Biochemist: A phenylalanine on one helix of the target lies among several of the binder's hydrophobic side chains. The target is the addiction module toxin RelE: MREIDITEECLEFIDKQDDRVSLKFFQLIEVIGEIKIVNSNFLKKLQSTQFYELRIKAGNEYRIVIFAIDHLNFAECTKAVCLCGFQKKGTKDYKKVIKQAERILEDYQKEK

The starting design is a 74-residue minibinder: EEEEEEEEEEELGFRRSEVDFFYAFASALLSDRYRFRAPEDLIIRILKRLASLFSDDPDVPRIFRRALRRLLRR

Computed backbone of the complex, before any changes:
């Protein structure tokens, strides 16, 4: 079982999406909070980064950037934070999104 | 967990599994597992939108109110 923190930036993104994306998001955070080994169809490590991505398909494709707070391996971690989200439209968005996620993570860690 | 395949309608209809997930999410909010680090008005807006998807279920307003009370006490 895992504790899941969700940032304002992540919730702002979700609030802007249609209801089906929002519903799927909450379904999947329950899964990652309850299940030790999450199917790679829903959660994948972003190679060359410190983050995971939660994968939401609801017509279009959406991603939520997640940091495993207390362990590098998601299966072993007991606390994670959803930092931000984006709609996957092409190849350029990942660089900016990773910088955004790093900035949000830094702010999140300072509050602790 | 393996998500059950939902082959049929992905359009505007609401499936029973979606109602069941809303109930599961609301129940999880009564635990300490989830923490929303956002202004209360944003959290309330999202929860109201999600609850309205199931407005014809007589239990949804009650469950929504309990989840909202839990979130606002944080």
């Amino acid at each position: 079982m895992r504790e899941i923190d969700i940032t304002e930036e992540c919730l702002e993104f979700i609030d802007k999406q249609d209801d089906r994306v929002s519903l799927k998001f909450f379904q999947l955070i329950e899964v990652i909070g309850e299940i030790k080994i999450v199917n790679s169809n829903f959660l994948k490590k972003l190679q060359s980064t410190q983050f995971y991505e939660l994968r939401i398909k609801a017509g279009n494709e959406y991603r939520i950037v997640i940091f495993a707070i207390d362990h590098l391996n998601f299966a072993e971690c007991t606390k994670a934070v959803c930092l931000c989200g984006f709609q996957k439209k092409g190849t350029k968005d990942y660089k900016k999104v990773i910088k955004q996620a790093e900035r949000i993570l830094e702010d999140y860690q300072k509050e602790k | 967990e393996e998500e059950e395949e939902e082959e049929e309608e992905e359009e505007l209809g609401f499936r029973r599994s979606e109602v069941d997930f809303f109930y599961a999410f609301a129940s999880a909010l009564l635990s300490d597992r989830y923490r929303f680090r956002a202004p209360e008005d944003l959290i309330i807006r999202i929860l109201k939108r999600l609850a309205s998807l199931f407005s014809d279920d007589p239990d949804v307003p009650r469950i929504f109110r309990r989840a909202l009370r839990r979130l606002l006490r944080r």

How do they fit together?

Structural biologist: All structures and outcomes here are computed predictions, with no experimental check. That phenylalanine is target F26. The binder's first two helices lie against the target's helical face, while a short binder strand pairs with target I4 to E8.

Biochemist: What does A24S do to the binder?

Structural biologist: It ranks about the same. A24, in the first helix, rests against target E30, and serine's hydroxyl turns that contact into a hydrogen bond. The bond may only repay the cost of shedding water. The starting sequence remains the working design.

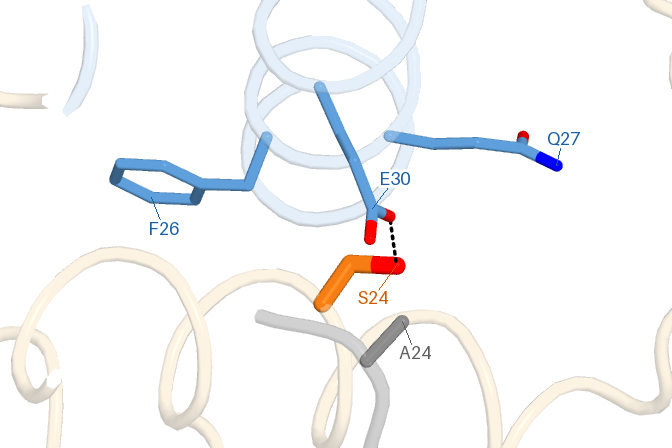
A24S near target F26, Q27 and E30, with the old binder overlaid on the new pose, the old side chain gray, the new orange and target residues blue. Only one of the repeated predictions is pictured each time, with dashes for its possible hydrogen bonds; the discussion ignores those that don't recur across predictions.

Biochemist: And R33Y+R37F+L42Y?

Structural biologist: This mutant ranks far worse, with no reliable placement on the target. Binder R33, in a loop, forms a salt bridge with target E34, and R37, on the strand, with D5 and E111. Aromatic rings cannot supply that charge. Binder L42, in the second helix, also changes, so the blame cannot be assigned.

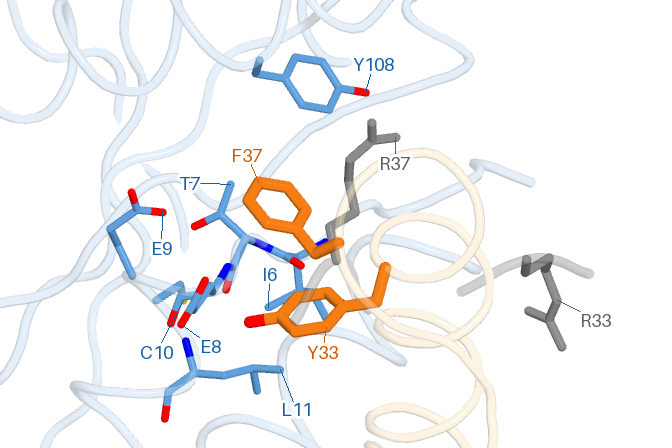
R37F and R33Y, overlaid on the earlier pose, with target I6, E8, L11 and Y108.

Biochemist: What about E10Q?

Structural biologist: It is predicted to be tolerated, without gain. Binder E10, in the first helix, pairs with target R20, whereas neutral glutamine finds no lasting partner. That salt bridge appears dispensable. We keep the working design.

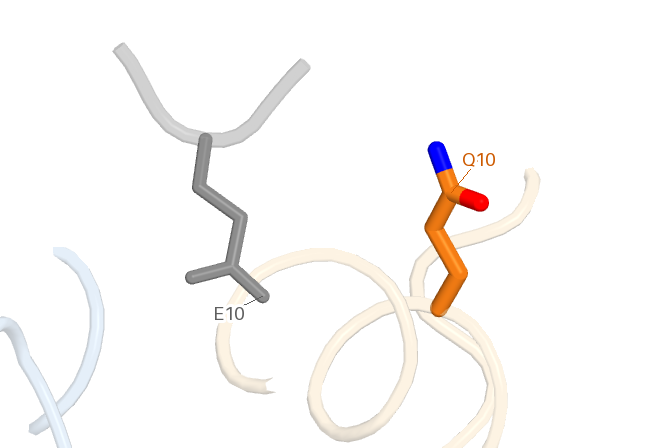
E10Q, with the old binder overlaid on the new pose and no target residue near enough to draw.

Biochemist: How does L50G fare?

Structural biologist: It is predicted to diminish binding, and the pose becomes uncertain. Binder L50 reaches from the second helix to target S22, L23 and F26. Glycine probably leaves a hollow in that largely hydrophobic patch, and may loosen the helix too.

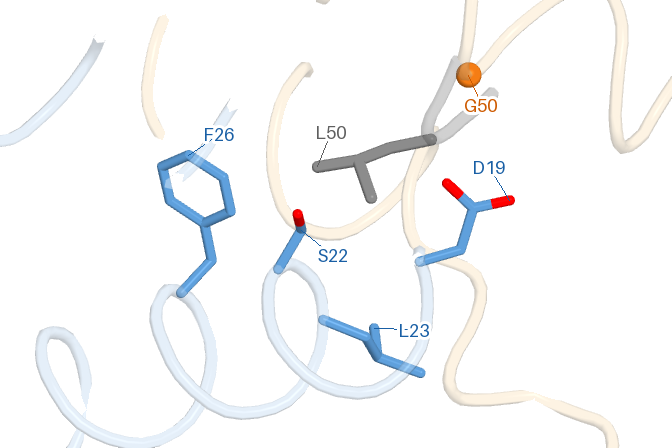
L50G with target D19, S22, L23 and F26.

Biochemist: Then E18R+F36I+L42K?

Structural biologist: It comes out behind in the prediction, without a dependable pose. Binder F36 fits against target I6, L11 and F26, and binder L42 against L11, E12 and D15. Shrinking the first or charging the second could disturb the packing around target L11. Binder E18 only grazes target L23, but its charge reversal may contribute.

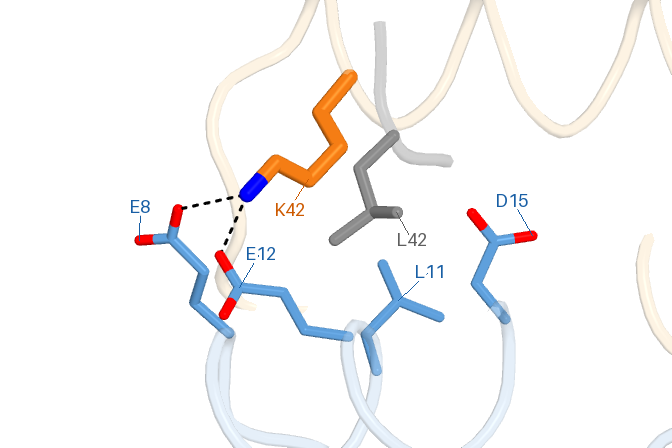
L42K with target E8, L11, E12 and D15.

Biochemist: What happens with E3F+F36Y+L42V?

Structural biologist: The modelled interface deteriorates sharply, leaving no trustworthy pose. Binder E3 has no regular target partner. Tyrosine at 36 brings a hydroxyl to a nonpolar site, while valine at 42 has less reach and suits helices less well. Either could matter, but neither is tested alone.

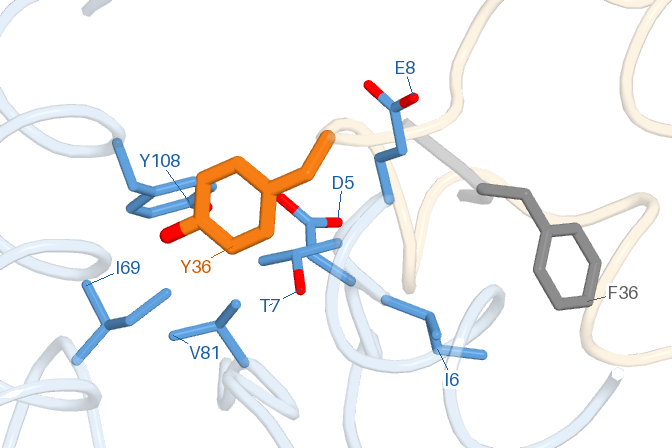
F36Y, overlaid on the earlier pose, with target D5, I6, E8 and Y108.

Biochemist: And F25N+R35F+R45M?

Structural biologist: It ranks much worse and cannot be placed with confidence. The binder gives up the ring of F25, which meets target F26, and the charge of R45, which pairs with target D15. Binder R35 bonds to target I4 and I6 through its backbone, which phenylalanine could in principle still do. The effects are inseparable here.

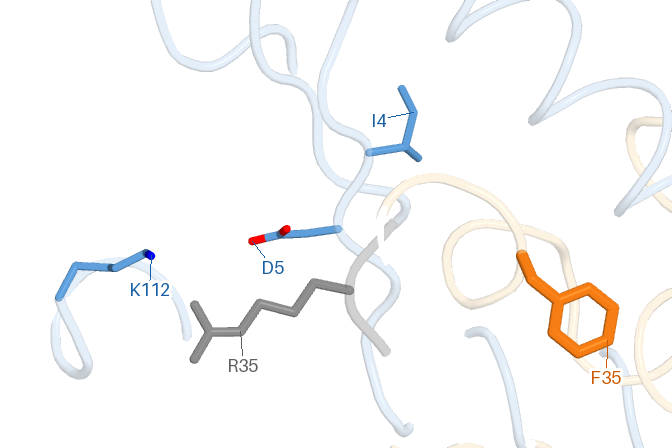
R35F, overlaid on the earlier pose, with target I4, D5 and K112.

Biochemist: What does A28V give?

Structural biologist: It is predicted to boost binding greatly. A28, in the first helix, makes no persistent contact, but valine reaches target I29 and E30, apparently filling spare room with nonpolar bulk. Binder E18 also gains a salt bridge to target R20, and binder S27 and Y34 gain hydrogen bonds to E30, although binder R49 loses one to target Q17. This becomes the working design.

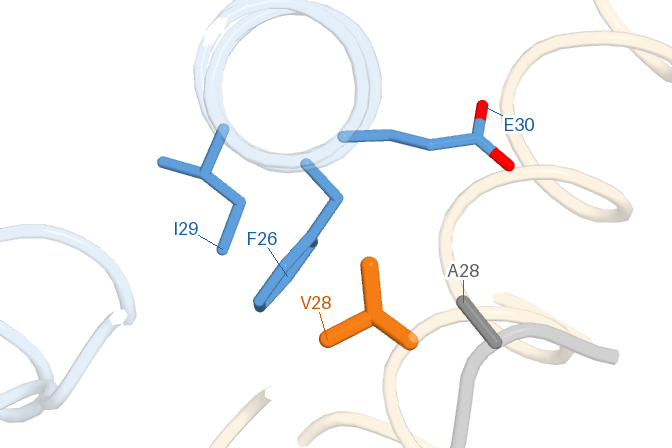
A28V with target F26, I29 and E30.

Biochemist: How about F14Y+R37L+D59E?

Structural biologist: The mutant falls far behind in the prediction, and its placement is unreliable. Binder F14 and D59 have no stable target contacts. That points tentatively to R37L, since leucine cannot keep the salt bridge to target D5.

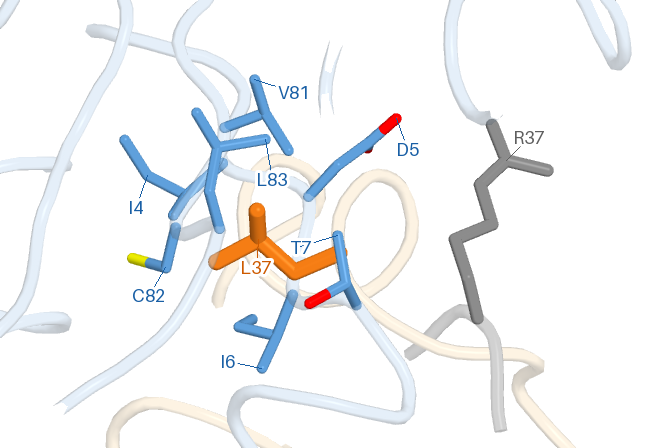
R37L, overlaid on the earlier pose, with target I4, D5, I6 and T7.

Biochemist: And F22Y?

Structural biologist: It ranks worse. Binder F22, in the first helix, just brushes target L23. Tyrosine has no consistent contact, while binder F14 picks up target L28. These small changes do not explain the decline.

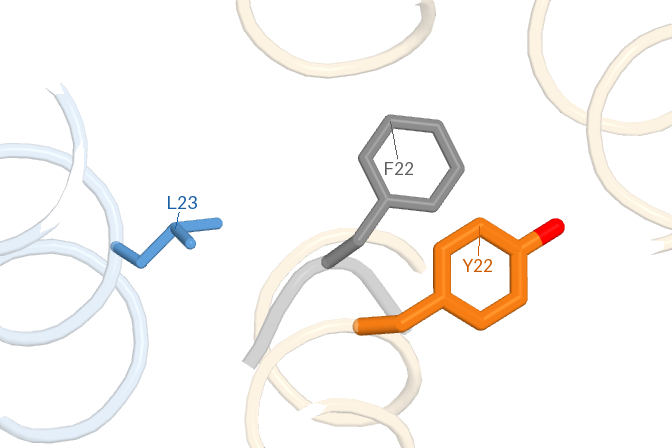
F22Y with target L23.

Biochemist: What is the outcome for R45W?

Structural biologist: It is predicted to be severely damaging, with no convincing pose. Binder R45, in the second helix, forms a salt bridge with target D15. Tryptophan is bulky and neutral, so lost charge pairing, crowding or both are plausible causes.

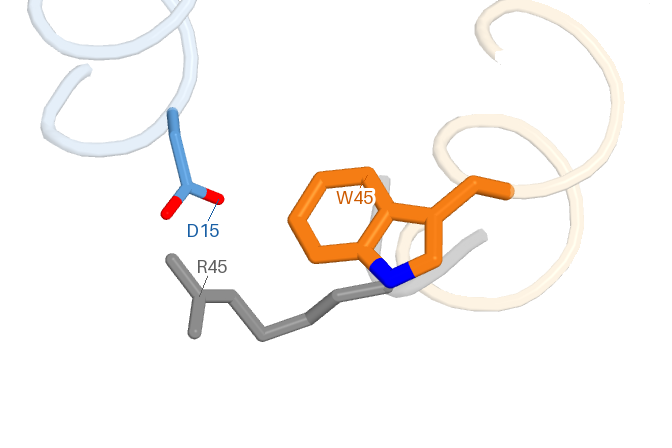
R45W, overlaid on the earlier pose, with target D15.

Biochemist: And E4N+E5Q+S27R?

Structural biologist: The modelled interface improves. At binder position 27, in the first helix, a hydrogen bond to target E30 becomes a salt bridge. Positions 4 and 5 make no lasting contact before or after, though removing their negative charge may suit this acidic site. The trio shares the credit and joins the working design.

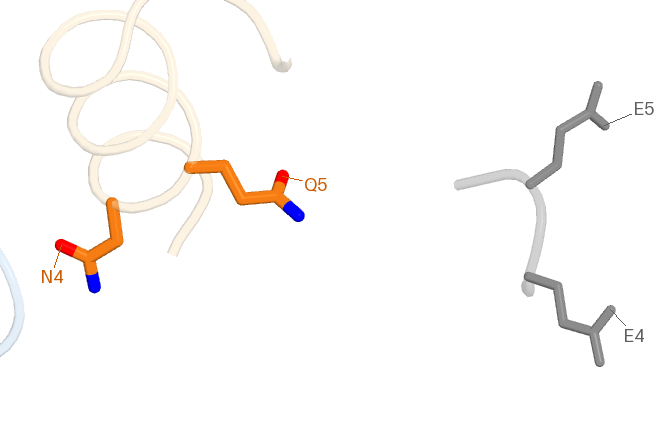
E5Q and E4N, with the old binder overlaid on the new pose and no target residue near enough to draw.

Biochemist: What about F25M+R33K?

Structural biologist: It ranks far worse, although much looks unchanged. Binder M25 still touches target F26, and binder K33 keeps the salt bridge to target E34 and the backbone bond to I4, while losing contact with M1 and R2. The flat aromatic ring or arginine's broader tip may matter, but the contacts hardly explain so large a drop.

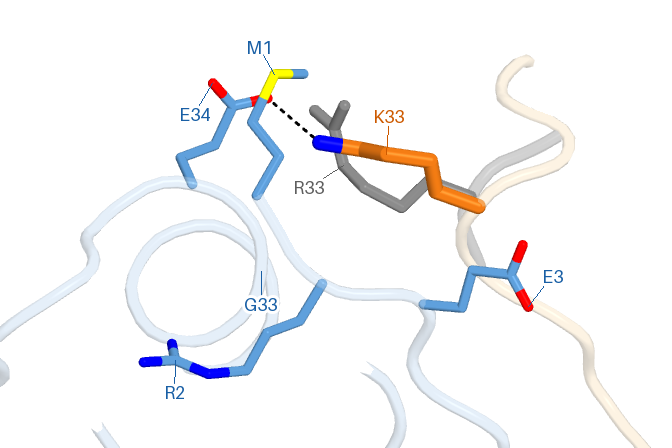
R33K with target M1, R2, E3, G33 and E34.

Biochemist: How does V28Y+R35Y+I43F do?

Structural biologist: It is predicted to diminish binding markedly, and no pose is credible. Tyrosine may be too large for valine's space beside target I29 and E30. The binder also loses R35's salt bridge to target E3 in this working design, and enlarges I43, which scarcely reaches target L11. Any of these could contribute.

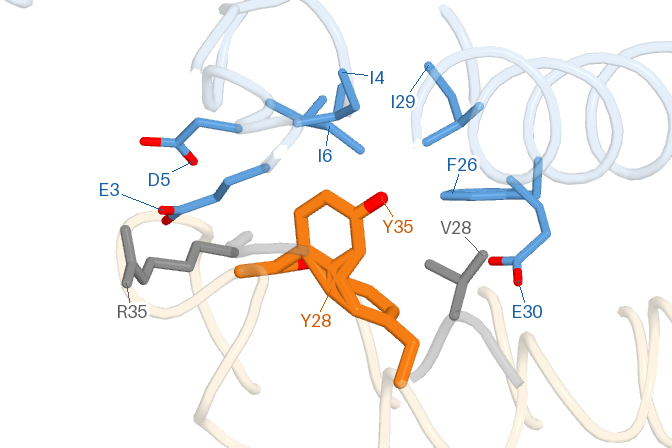
R35Y and V28Y with target E3, I4, I29 and E30.

Biochemist: And F14Y alone?

Structural biologist: The ranking is essentially unchanged, so we leave it out. Neither ring at this first-helix position holds a target contact, and binder A24 slips away from target Q27 at no apparent cost. This strengthens the suspicion about R37L in the earlier combination.

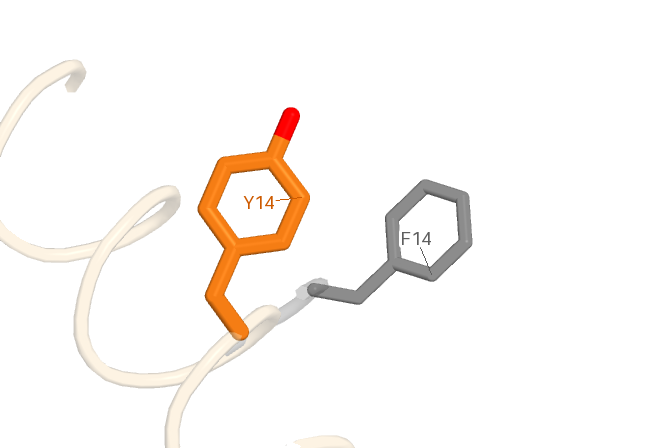
F14Y, with the old binder overlaid on the new pose and no target residue near enough to draw.

Biochemist: What does E1D+F21A do?

Structural biologist: It is predicted to be advantageous. Binder position 1 has no steady partner either way. In the first helix, A21 still touches target L23 and Q27, so the ring seems unnecessary, and a smaller residue may let the helix settle. Binder F14 gains contact with target R20, while binder A24 loses Q27 and binder R49 its hydrogen bond to S22. Neither substitution is isolated, and both enter the working design.

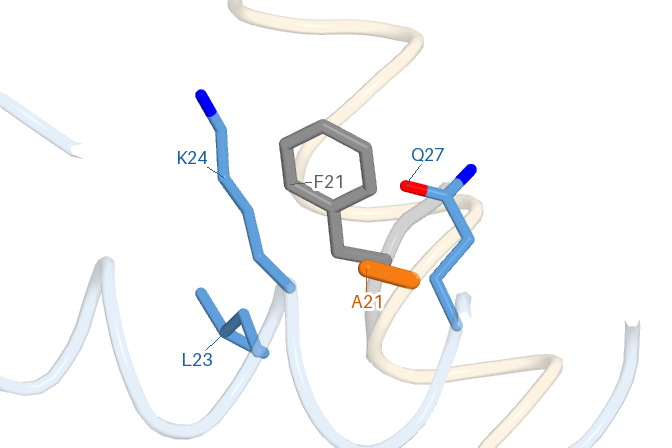
F21A with target L23, K24 and Q27.

Biochemist: And P39K+L50H?

Structural biologist: It comes out far behind in the prediction. Binder H50 hydrogen-bonds to target S22 but loses leucine's contacts with D19 and F26. In the loop after the strand, binder K39 replaces proline's packing against target E8 with a backbone hydrogen bond. Binder Q5 and E8 find new partners, while binder F14 and E18 leave target R20. As with L50G, lost hydrophobic packing is a plausible cause, though losing the rigid proline may count too.

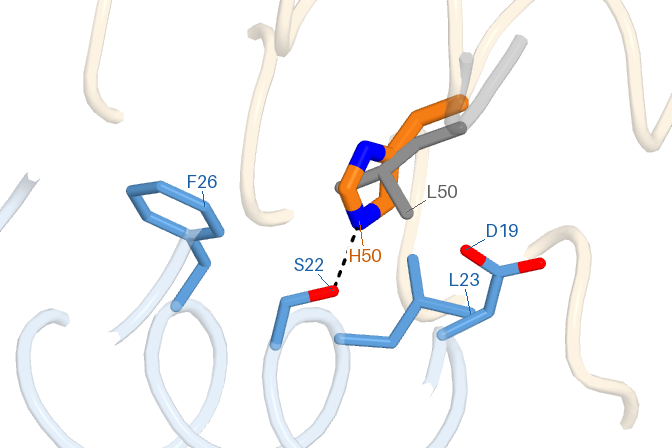
L50H with target D19, S22, L23 and F26.

Biochemist: What about F25D+R35M+R37E?

Structural biologist: The modelled interface deteriorates badly, and the pose is undetermined. Aspartate puts a charge where binder F25 meets target F26, and glutamate at 37 would face target D5, probably turning attraction into repulsion. R35M removes further positive charge from the strand. Their separate costs are unknown.

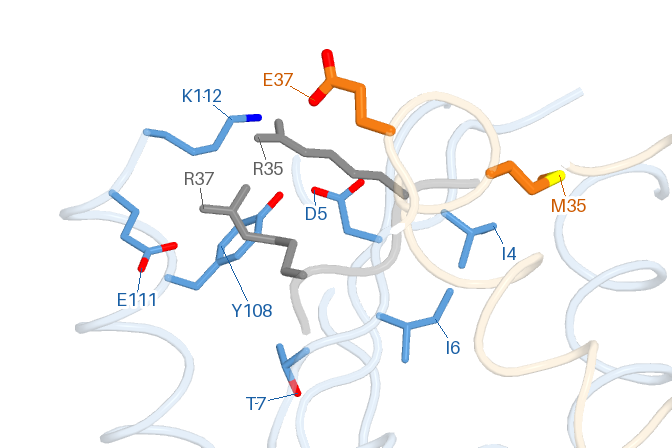
R37E and R35M, overlaid on the earlier pose, with target I4, D5, I6 and E111.

Biochemist: Which design is best overall?

Structural biologist: The one carrying E1D+E4N+E5Q+F21A+S27R+A28V, which ranks far better than the start and has a confidently predicted interface: DEENQEEEEEELGFRRSEVDAFYAFARVLLSDRYRFRAPEDLIIRILKRLASLFSDDPDVPRIFRRALRRLLRR

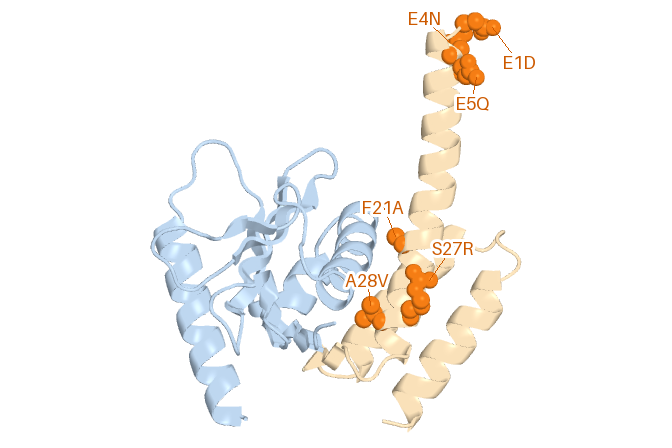
The final complex, with the target pale blue, the binder pale orange and side chains differing from the start as orange spheres.

Biochemist: So what does this target want from a binder?

Structural biologist: The predictions favor a hydrophobic center with positive charges around it. Binder F25, F36, L42, I46, L50 and F54 cover target I6, L11, L23 and F26, while the backbone from binder R33 to R37 pairs with the target's strand. Valine at binder 28, beside target I29 and E30, gives the clearest gain, and alanine suffices at 21. Arginines at binder 27, 33 and 37 meet target E30, E34 and D5, and those at 45 and 49 meet D15, with 49 also reaching D19.

The predictions disfavor glycine at binder 50, tryptophan at 45 and tyrosine at 22. Less certainly, because the evidence comes from combinations, they argue against polar residues in the center, a large ring at 28, and replacing F25, F36, L42 or the arginines in and beside the strand. The roles of binder I46, R49 and F54 rest on modelled contacts alone.